# Mutations in a minibinder against UPF0102 protein THIX_20807

The target was UPF0102 protein THIX_20807 from Burkholderiales.

Target sequence: MEDVGDMRQDPAKAATRPPGQVGALAEDAAWNYLQRQGLQLVERNYRVRGGEIDIIARDSKGPLVFVEVRARASAAFGGASASVDARKRARILLAARHYLMRFPGEMACRFDVVAIEGGQLHWIRDAFDADG

Starting binder sequence: MTEKEIMEELTKEFAEAARETYSPEDAEEAIAVFKVYLQNVAESAKEQLAKRGDLSEEEKQEIKEERIIALGKKLIESPRELKAQ

Structure prediction before any mutation:
């Protein structure tokens, strides 16, 4: 019989939300797609107080790409696929600002969304800018 | 069995597992994501196999279908493993 203590020393499994849920599957599907498109992984599930970023990647020698992954059961044309509400954008921007502090100078970046809806994936490049 | 039929059958199996594991809303979201995952696997296999001029089209299709089934079944086991843990 498996013991509930199996989460003991896996920091990825001890995050603020349970790992291995639908969100983790969606992030894996999104990363699999982005990797095939030529992006290089920098980090996943970057978290700071008040903010988080699902995927941080790099477009070859180009900018850092901060990616938000969204999934819904059905296609929601009513603005769900491409848009990220203002609160979520603020959380992503906060985390990105903290991440960028590790670089000594200015680092080019962009913010993308991968929306998975109704069994289809949509990669929206430059989905929003740092001003919102 | 066509590739489409293989994906539909895998999706049906995944849906049964997901509906036993997650809330109704989460299960339907997981099913949508699983379909994208299978499409990703199929496209990756197609791209890799296009470079194999030494393989017949029949051989390429068989390999692609095997990869779709293998990876699809791995994901199907994921919800069951999470539930058992």
């Amino acid at each position: 019989m498996e013991d509930v203590g199996d989460m003991r020393q896996d920091p990825a499994k001890a995050a603020t939300r349970p790992p291995g849920q639908v969100g983790a599957l969606a992030e894996d599907a999104a990363w699999n797609y982005l990797q095939r498109q030529g992006l290089q992984l920098v980090e996943r599930n970057y978290r700071v107080r008040g903010g988080e970023i699902d995927i941080i990647a790099r477009d070859s020698k180009g900018p850092l790409v901060f990616v938000e992954v969204r999934a819904r059961a059905s296609a929601a044309f009513g603005g769900a696929s491409a848009s990220v509400d203002a609160r979520k954008r603020a959380r992503i921007l906060l985390a990105a600002r903290h991440y960028l502090m590790r670089f000594p100078g200015e680092m080019a970046c962009r913010f993308d969304v991968v929306a998975i809806e109704g069994g289809q994936l949509h990669w929206i490049r430059d989905a929003f800018d740092a001003d919102g | 069995m066509t590739e489409k039929e293989i994906m539909e059958e895998l999706t049906k199996e995944f849906a049964e597992a997901a509906r036993e594991t997650y809330s109704p809303e989460d299960a339907e979201e997981a099913i949508a994501v699983f379909k994208v995952y299978l499409q990703n696997v199929a496209e990756s296999a197609k791209e890799q196999l296009a470079k194999r001029g030494d393989l017949s089209e029949e051989e390429k299709q068989e390999i692609k279908e095997e990869r779709i089934i293998a990876l699809g079944k791995k994901l199907i086991e994921s919800p069951r493993e999470l539930k058992a843990q």

All structures and binding changes described here were computed, not measured.

## Ala32Gln

Ala32Gln, in the binder's second helix, was predicted to diminish binding relative to the starting design. Alanine had rested against target Gly118, and the longer glutamine may have fitted poorly there, although the variant could not be placed reliably. The starting design remained the current lead.

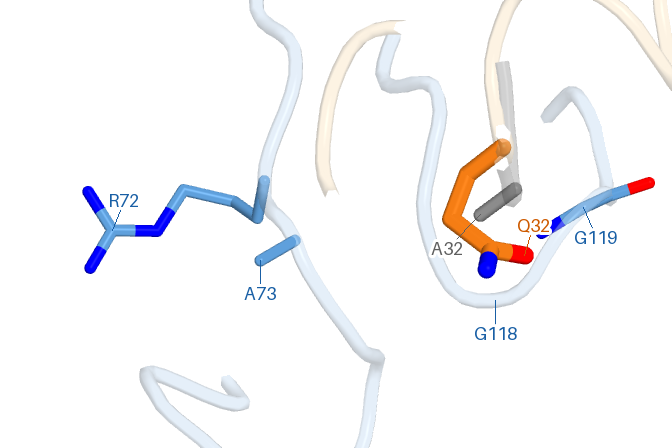
Ala32Gln near target Gly118 and Gly119, with the old side chain gray, the new one orange and target residues blue. Dashes in these pictures mark polar contacts in a single prediction; the description keeps to bonds found in a majority of the models.

## Tyr37Ile

Tyr37Ile, also in helix 2, was expected to enhance affinity and was carried forward. Tyrosine had contacted target Ala29, whereas isoleucine met Leu25 of the same target helix. A compact aliphatic side chain may have suited this nonpolar surface better.

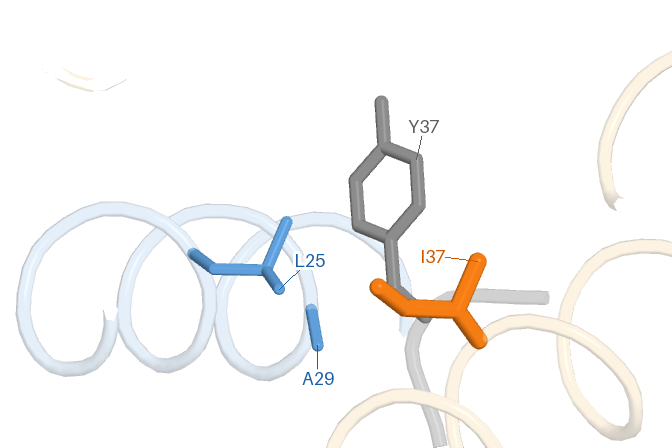
Tyr37Ile with target Leu25 and Ala29.

## Asp26Ile

Asp26Ile was predicted to diminish binding sharply and was discarded. The helix 2 aspartate had only grazed target Val22, and the variant's placement was uncertain, so the contacts did not explain the loss.

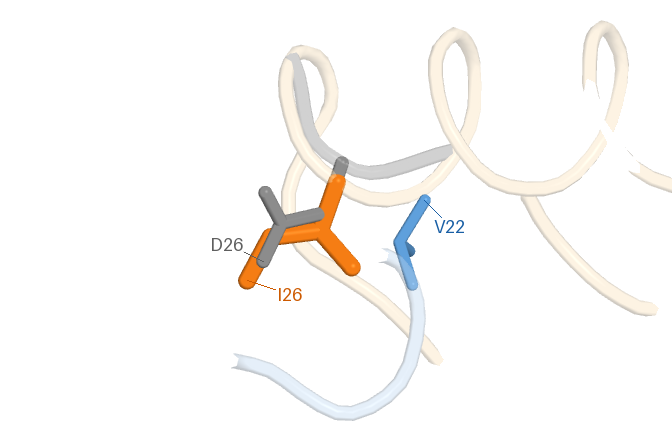
Asp26Ile, overlaid on the earlier design's pose, beside target Val22.

## Ala32Asn

With Ala32Asn, affinity was expected to be enhanced, making this variant the current lead. Asparagine kept alanine's contact with target Gly118, reached Gly119 and hydrogen-bonded to its backbone. Shorter than glutamine, it probably matched the distance to this loop. Binder Glu29 meanwhile lost contact with target Arg72, as did binder Val36 with target Gly119.

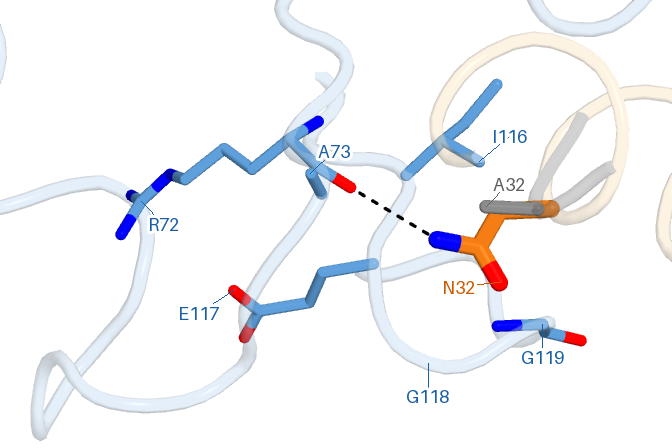
Ala32Asn with target Gly118, Gly119 and neighboring residues.

## Val33Tyr

A large reduction in affinity was expected from Val33Tyr, which was rejected. Valine, in helix 2, had nestled against target Leu25, Ala26 and Ile116, and tyrosine additionally reached Val22 and Ala71. Although other contacts also formed, binder Glu29 and Lys35 lost theirs, suggesting that the bulky ring disturbed the helix's seating.

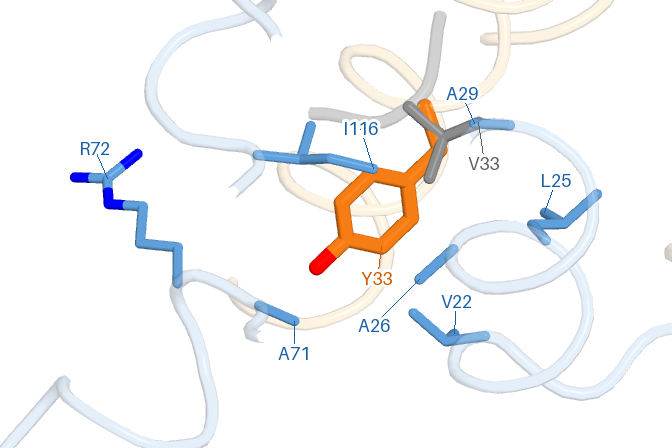
Val33Tyr among target Val22, Leu25, Ala26, Ala71 and Ile116.

## Ala30Val and Glu47Lys

Together, Ala30Val and Glu47Lys in helix 2 were predicted to diminish binding greatly, and neither was kept. Alanine had sat against target Val22, while valine only brushed Val22 and Leu25. Lysine replaced glutamate's salt bridge to target Arg36 with a backbone hydrogen bond, bringing like charges together. Either mutation could have been responsible, and a new salt bridge from binder Glu29 to target Arg72 did not compensate.

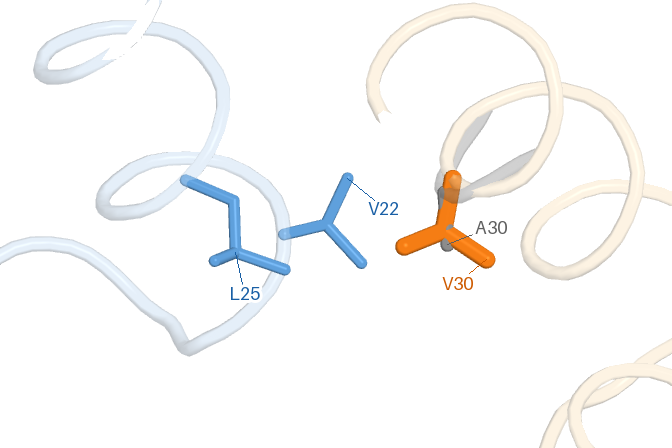
Ala30Val beside target Val22 and Leu25.

## Glu29Lys and Ser78Arg

The pairing of Glu29Lys and Ser78Arg was predicted to boost binding and became the current lead. Glutamate had touched target Val22 and Ala71, whereas lysine lay along Ala71, Arg72 and Ala73. In helix 3, serine had skimmed target Gln21, and arginine contacted Leu25. Binder Asn32 also gained a hydrogen bond to the target Ala73 backbone and contact with Glu117. Both long side chains may have added packing, but their contributions were not separated.

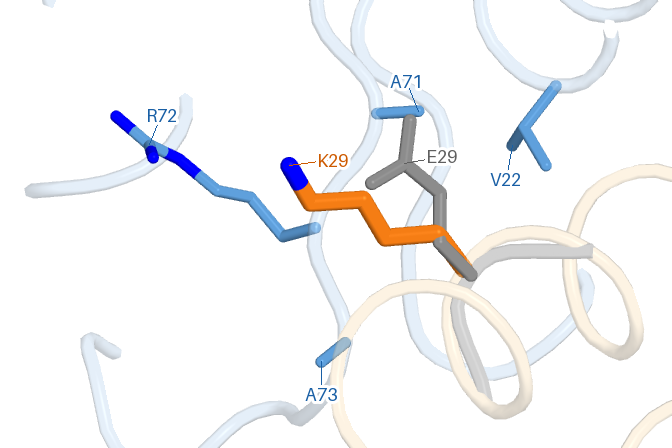
Glu29Lys with target Val22, Ala71, Arg72 and Ala73.

## Lys35Tyr

Lys35Tyr was expected to reduce affinity and was dropped. Both side chains leaned from helix 2 onto target Gly119, and binder Ile37 regained contact with target Leu25. The contacts offered no clear cause, though flexible lysine may have followed the loop more easily than a rigid ring.

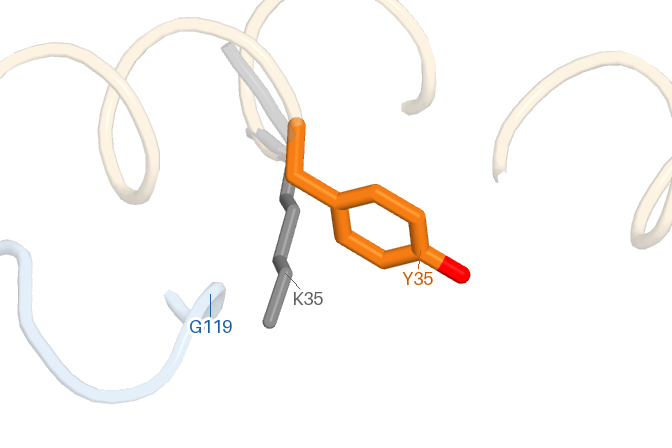
Lys35Tyr beside target Gly119.

## Leu71Ser and Pro79Ala

Binding was predicted to be boosted by Leu71Ser with Pro79Ala, and both entered the current lead. Neither helix 3 position contacted the target consistently, before or after. Removing proline may have regularized the helix, but this was not tested alone.

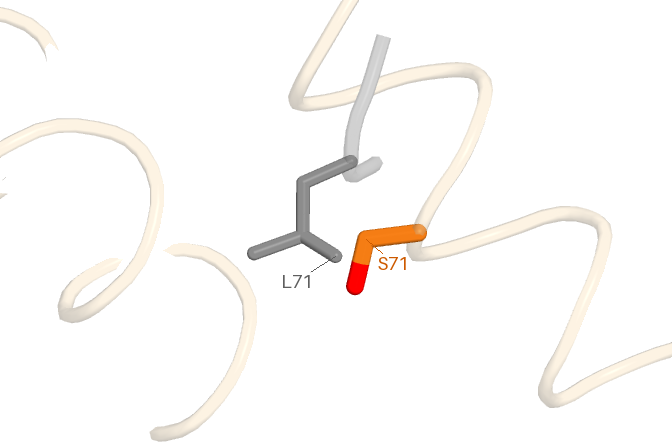
Leu71Ser, with no target residue near enough to be drawn.

## Val36Leu

Val36Leu was expected to reduce affinity severely and was not retained. The helix 2 valine had fitted against target Ile116, Gln120 and Leu121. No dependable arrangement emerged with leucine, whose extra length may have overfilled the site.

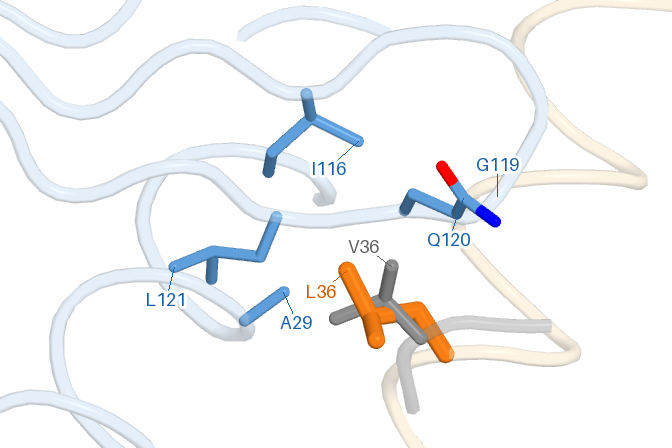
Val36Leu near target Ile116, Gln120 and Leu121.

## Val33Arg

Val33Arg was predicted to diminish binding drastically, leaving the current lead unchanged. Valine's contacts with target Leu25, Ala26 and Ile116 gave way to an uncertain binding mode. Like tyrosine, arginine was probably too large, and it also brought charge to a nonpolar patch.

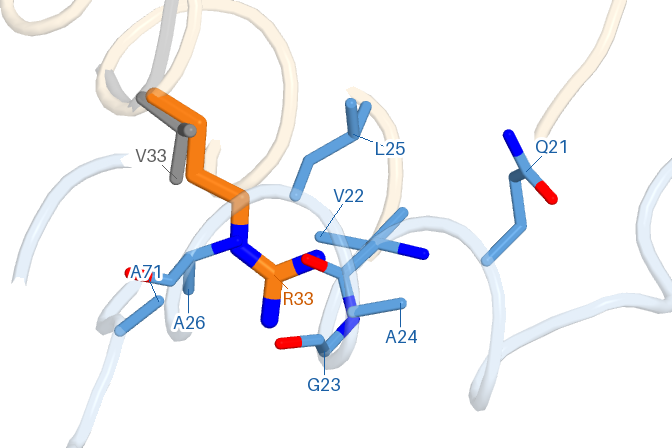
Val33Arg, overlaid on the earlier design's pose, near target Val22, Leu25 and Ala26.

## Glu25Gly

Glu25Gly left predicted binding essentially unchanged and was not adopted. Both residues in helix 2 made only glancing contact with target Ala73, suggesting that the side chain contributed little.

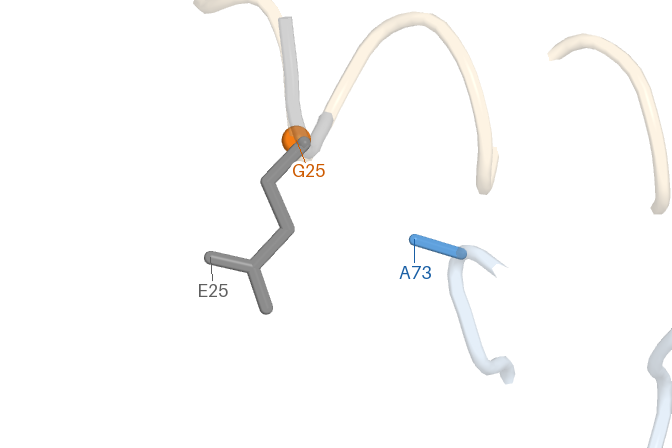
Glu25Gly beside target Ala73.

## Asp26Ser and Asn32Arg

Combining Asp26Ser with Asn32Arg was expected to reduce affinity greatly, and the pair was rejected. In the current lead, Asp26 contacted target Val22, while Asn32 hydrogen-bonded to the backbones of target Arg72, Ala73 and Gly119. The variant could not be positioned with confidence. Arginine may have been too long, but losing Asp26 could also have mattered.

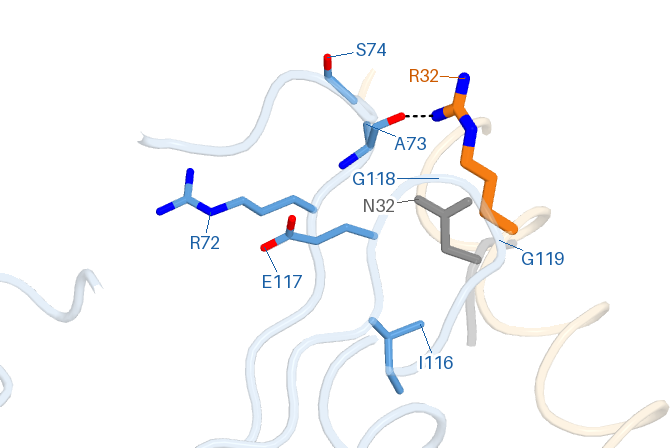
Asn32Arg near target Arg72, Ala73 and Glu117 through Gly119.

## Asn32Asp and Gln39Thr

Expected affinity held about level with Asn32Asp and Gln39Thr, so the current lead stood. Aspartate hydrogen-bonded to the backbones of target Gly118 and Gly119 but lacked asparagine's bonds to Arg72 and Ala73. Threonine, farther along helix 2, lost glutamine's bond to the target Gly119 backbone, and binder Glu28 left target Ala73. A short polar residue at binder position 32 apparently sufficed.

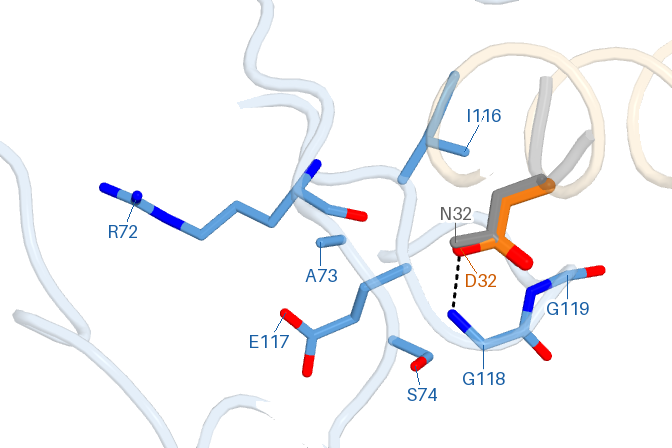
Asn32Asp near target Arg72, Ala73, Gly118 and Gly119.

## Thr21Val

No appreciable change in binding was predicted for Thr21Val, which was set aside. Neither residue at this helix 1 position engaged the target steadily.

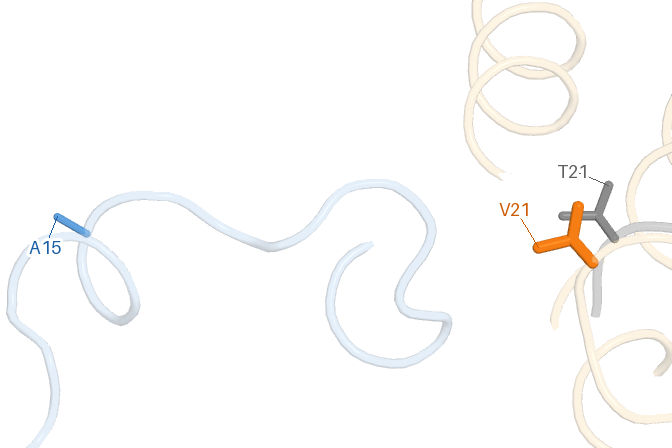
Thr21Val with target Ala15.

## Lys29Trp

Lys29Trp was predicted to diminish binding substantially and was discarded. Tryptophan kept lysine's contacts with target Ala71, Arg72 and Ala73. However, binder Asn32 lost its hydrogen bonds to target Arg72 and Ala73, and binder Glu28 lost contact with that alanine. The indole may have pushed these neighbors away.

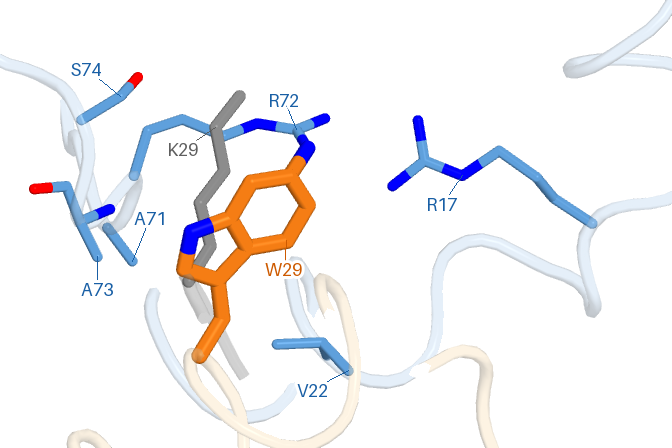
Lys29Trp with target Ala71, Arg72, Ala73 and surrounding residues.

## Glu25Arg

Glu25Arg was expected to leave affinity much the same and was not kept. Like glutamate, arginine merely brushed target Ala73, so charge seemed unimportant here.

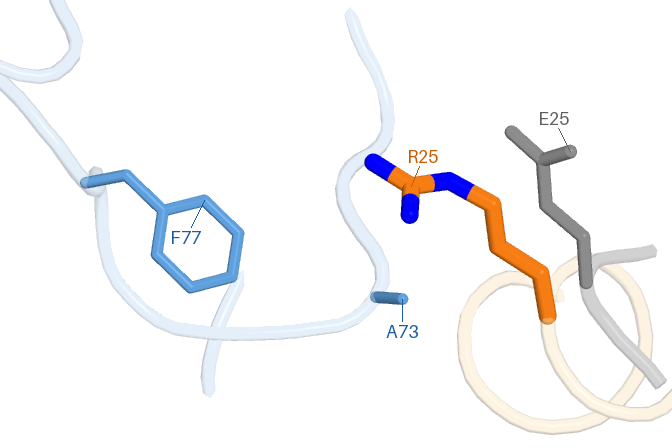
Glu25Arg near target Ala73 and Phe77.

## Glu28Arg and Glu47Leu

Glu28Arg and Glu47Leu, both in helix 2, were predicted to be jointly neutral for binding and were not adopted. Arginine preserved glutamate's contact with target Ala73, while leucine traded the salt bridge to target Arg36 for a faint touch. That bridge appeared dispensable, unless Glu28Arg offset its loss.

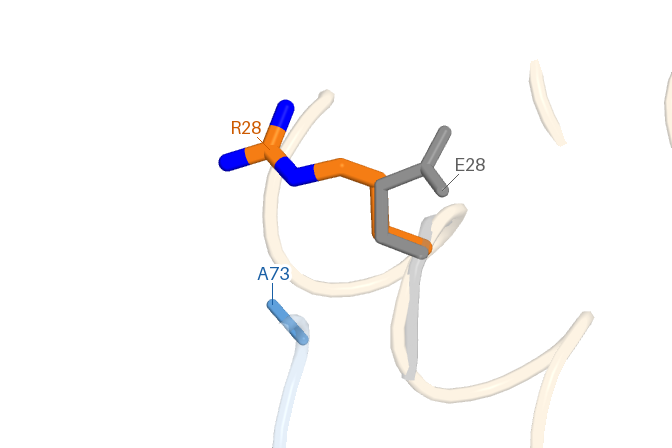
Glu28Arg beside target Ala73.

## Final design

The best design carried Glu29Lys, Ala32Asn, Tyr37Ile, Leu71Ser, Ser78Arg and Pro79Ala. It was predicted to bind far better than the starting design, through a confidently modelled interface, although Ile37 and Arg78 no longer made steady target contacts.

Final binder sequence: MTEKEIMEELTKEFAEAARETYSPEDAEKAINVFKVILQNVAESAKEQLAKRGDLSEEEKQEIKEERIIASGKKLIERARELKAQ

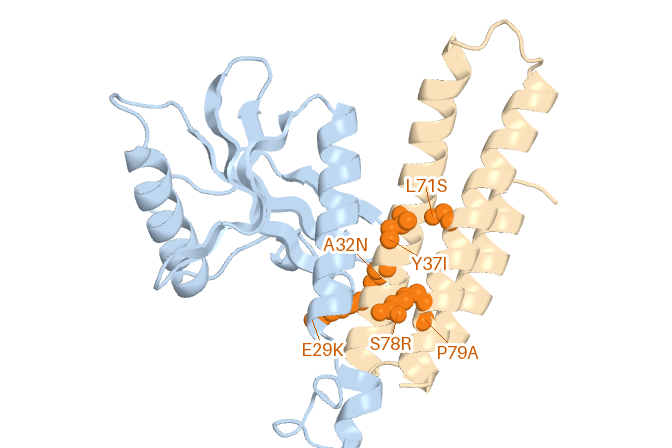
The final complex, with the target pale blue, the binder pale orange and side chains differing from the start shown as orange spheres.

## What the predictions favored

Binder helix 2 carried most of the interface. The predictions favored compact nonpolar residues at its center: Val33 against target Leu25, Ala26 and Ile116, and Val36 against target Ile116, Gln120 and Leu121. Every enlargement tried at these positions was heavily penalized.

Binder position 32 favored a short polar side chain, such as asparagine, able to hydrogen-bond to the target backbone around Gly119. Flexible lysines were preferred to aromatic rings at binder positions 29, along target Ala71 through Ala73, and 35, over target Gly119.

Binder Asp26 and Ala30, beside target Val22, were safest left alone, though Ala30 was never changed singly. Binder Asn40, Glu43 and Glu47 met target Arg36, but the salt bridge did not appear essential, and binder positions 21 and 25 tolerated the mutations tried. Overall, the predictions favored close fit and backbone hydrogen bonds over added bulk.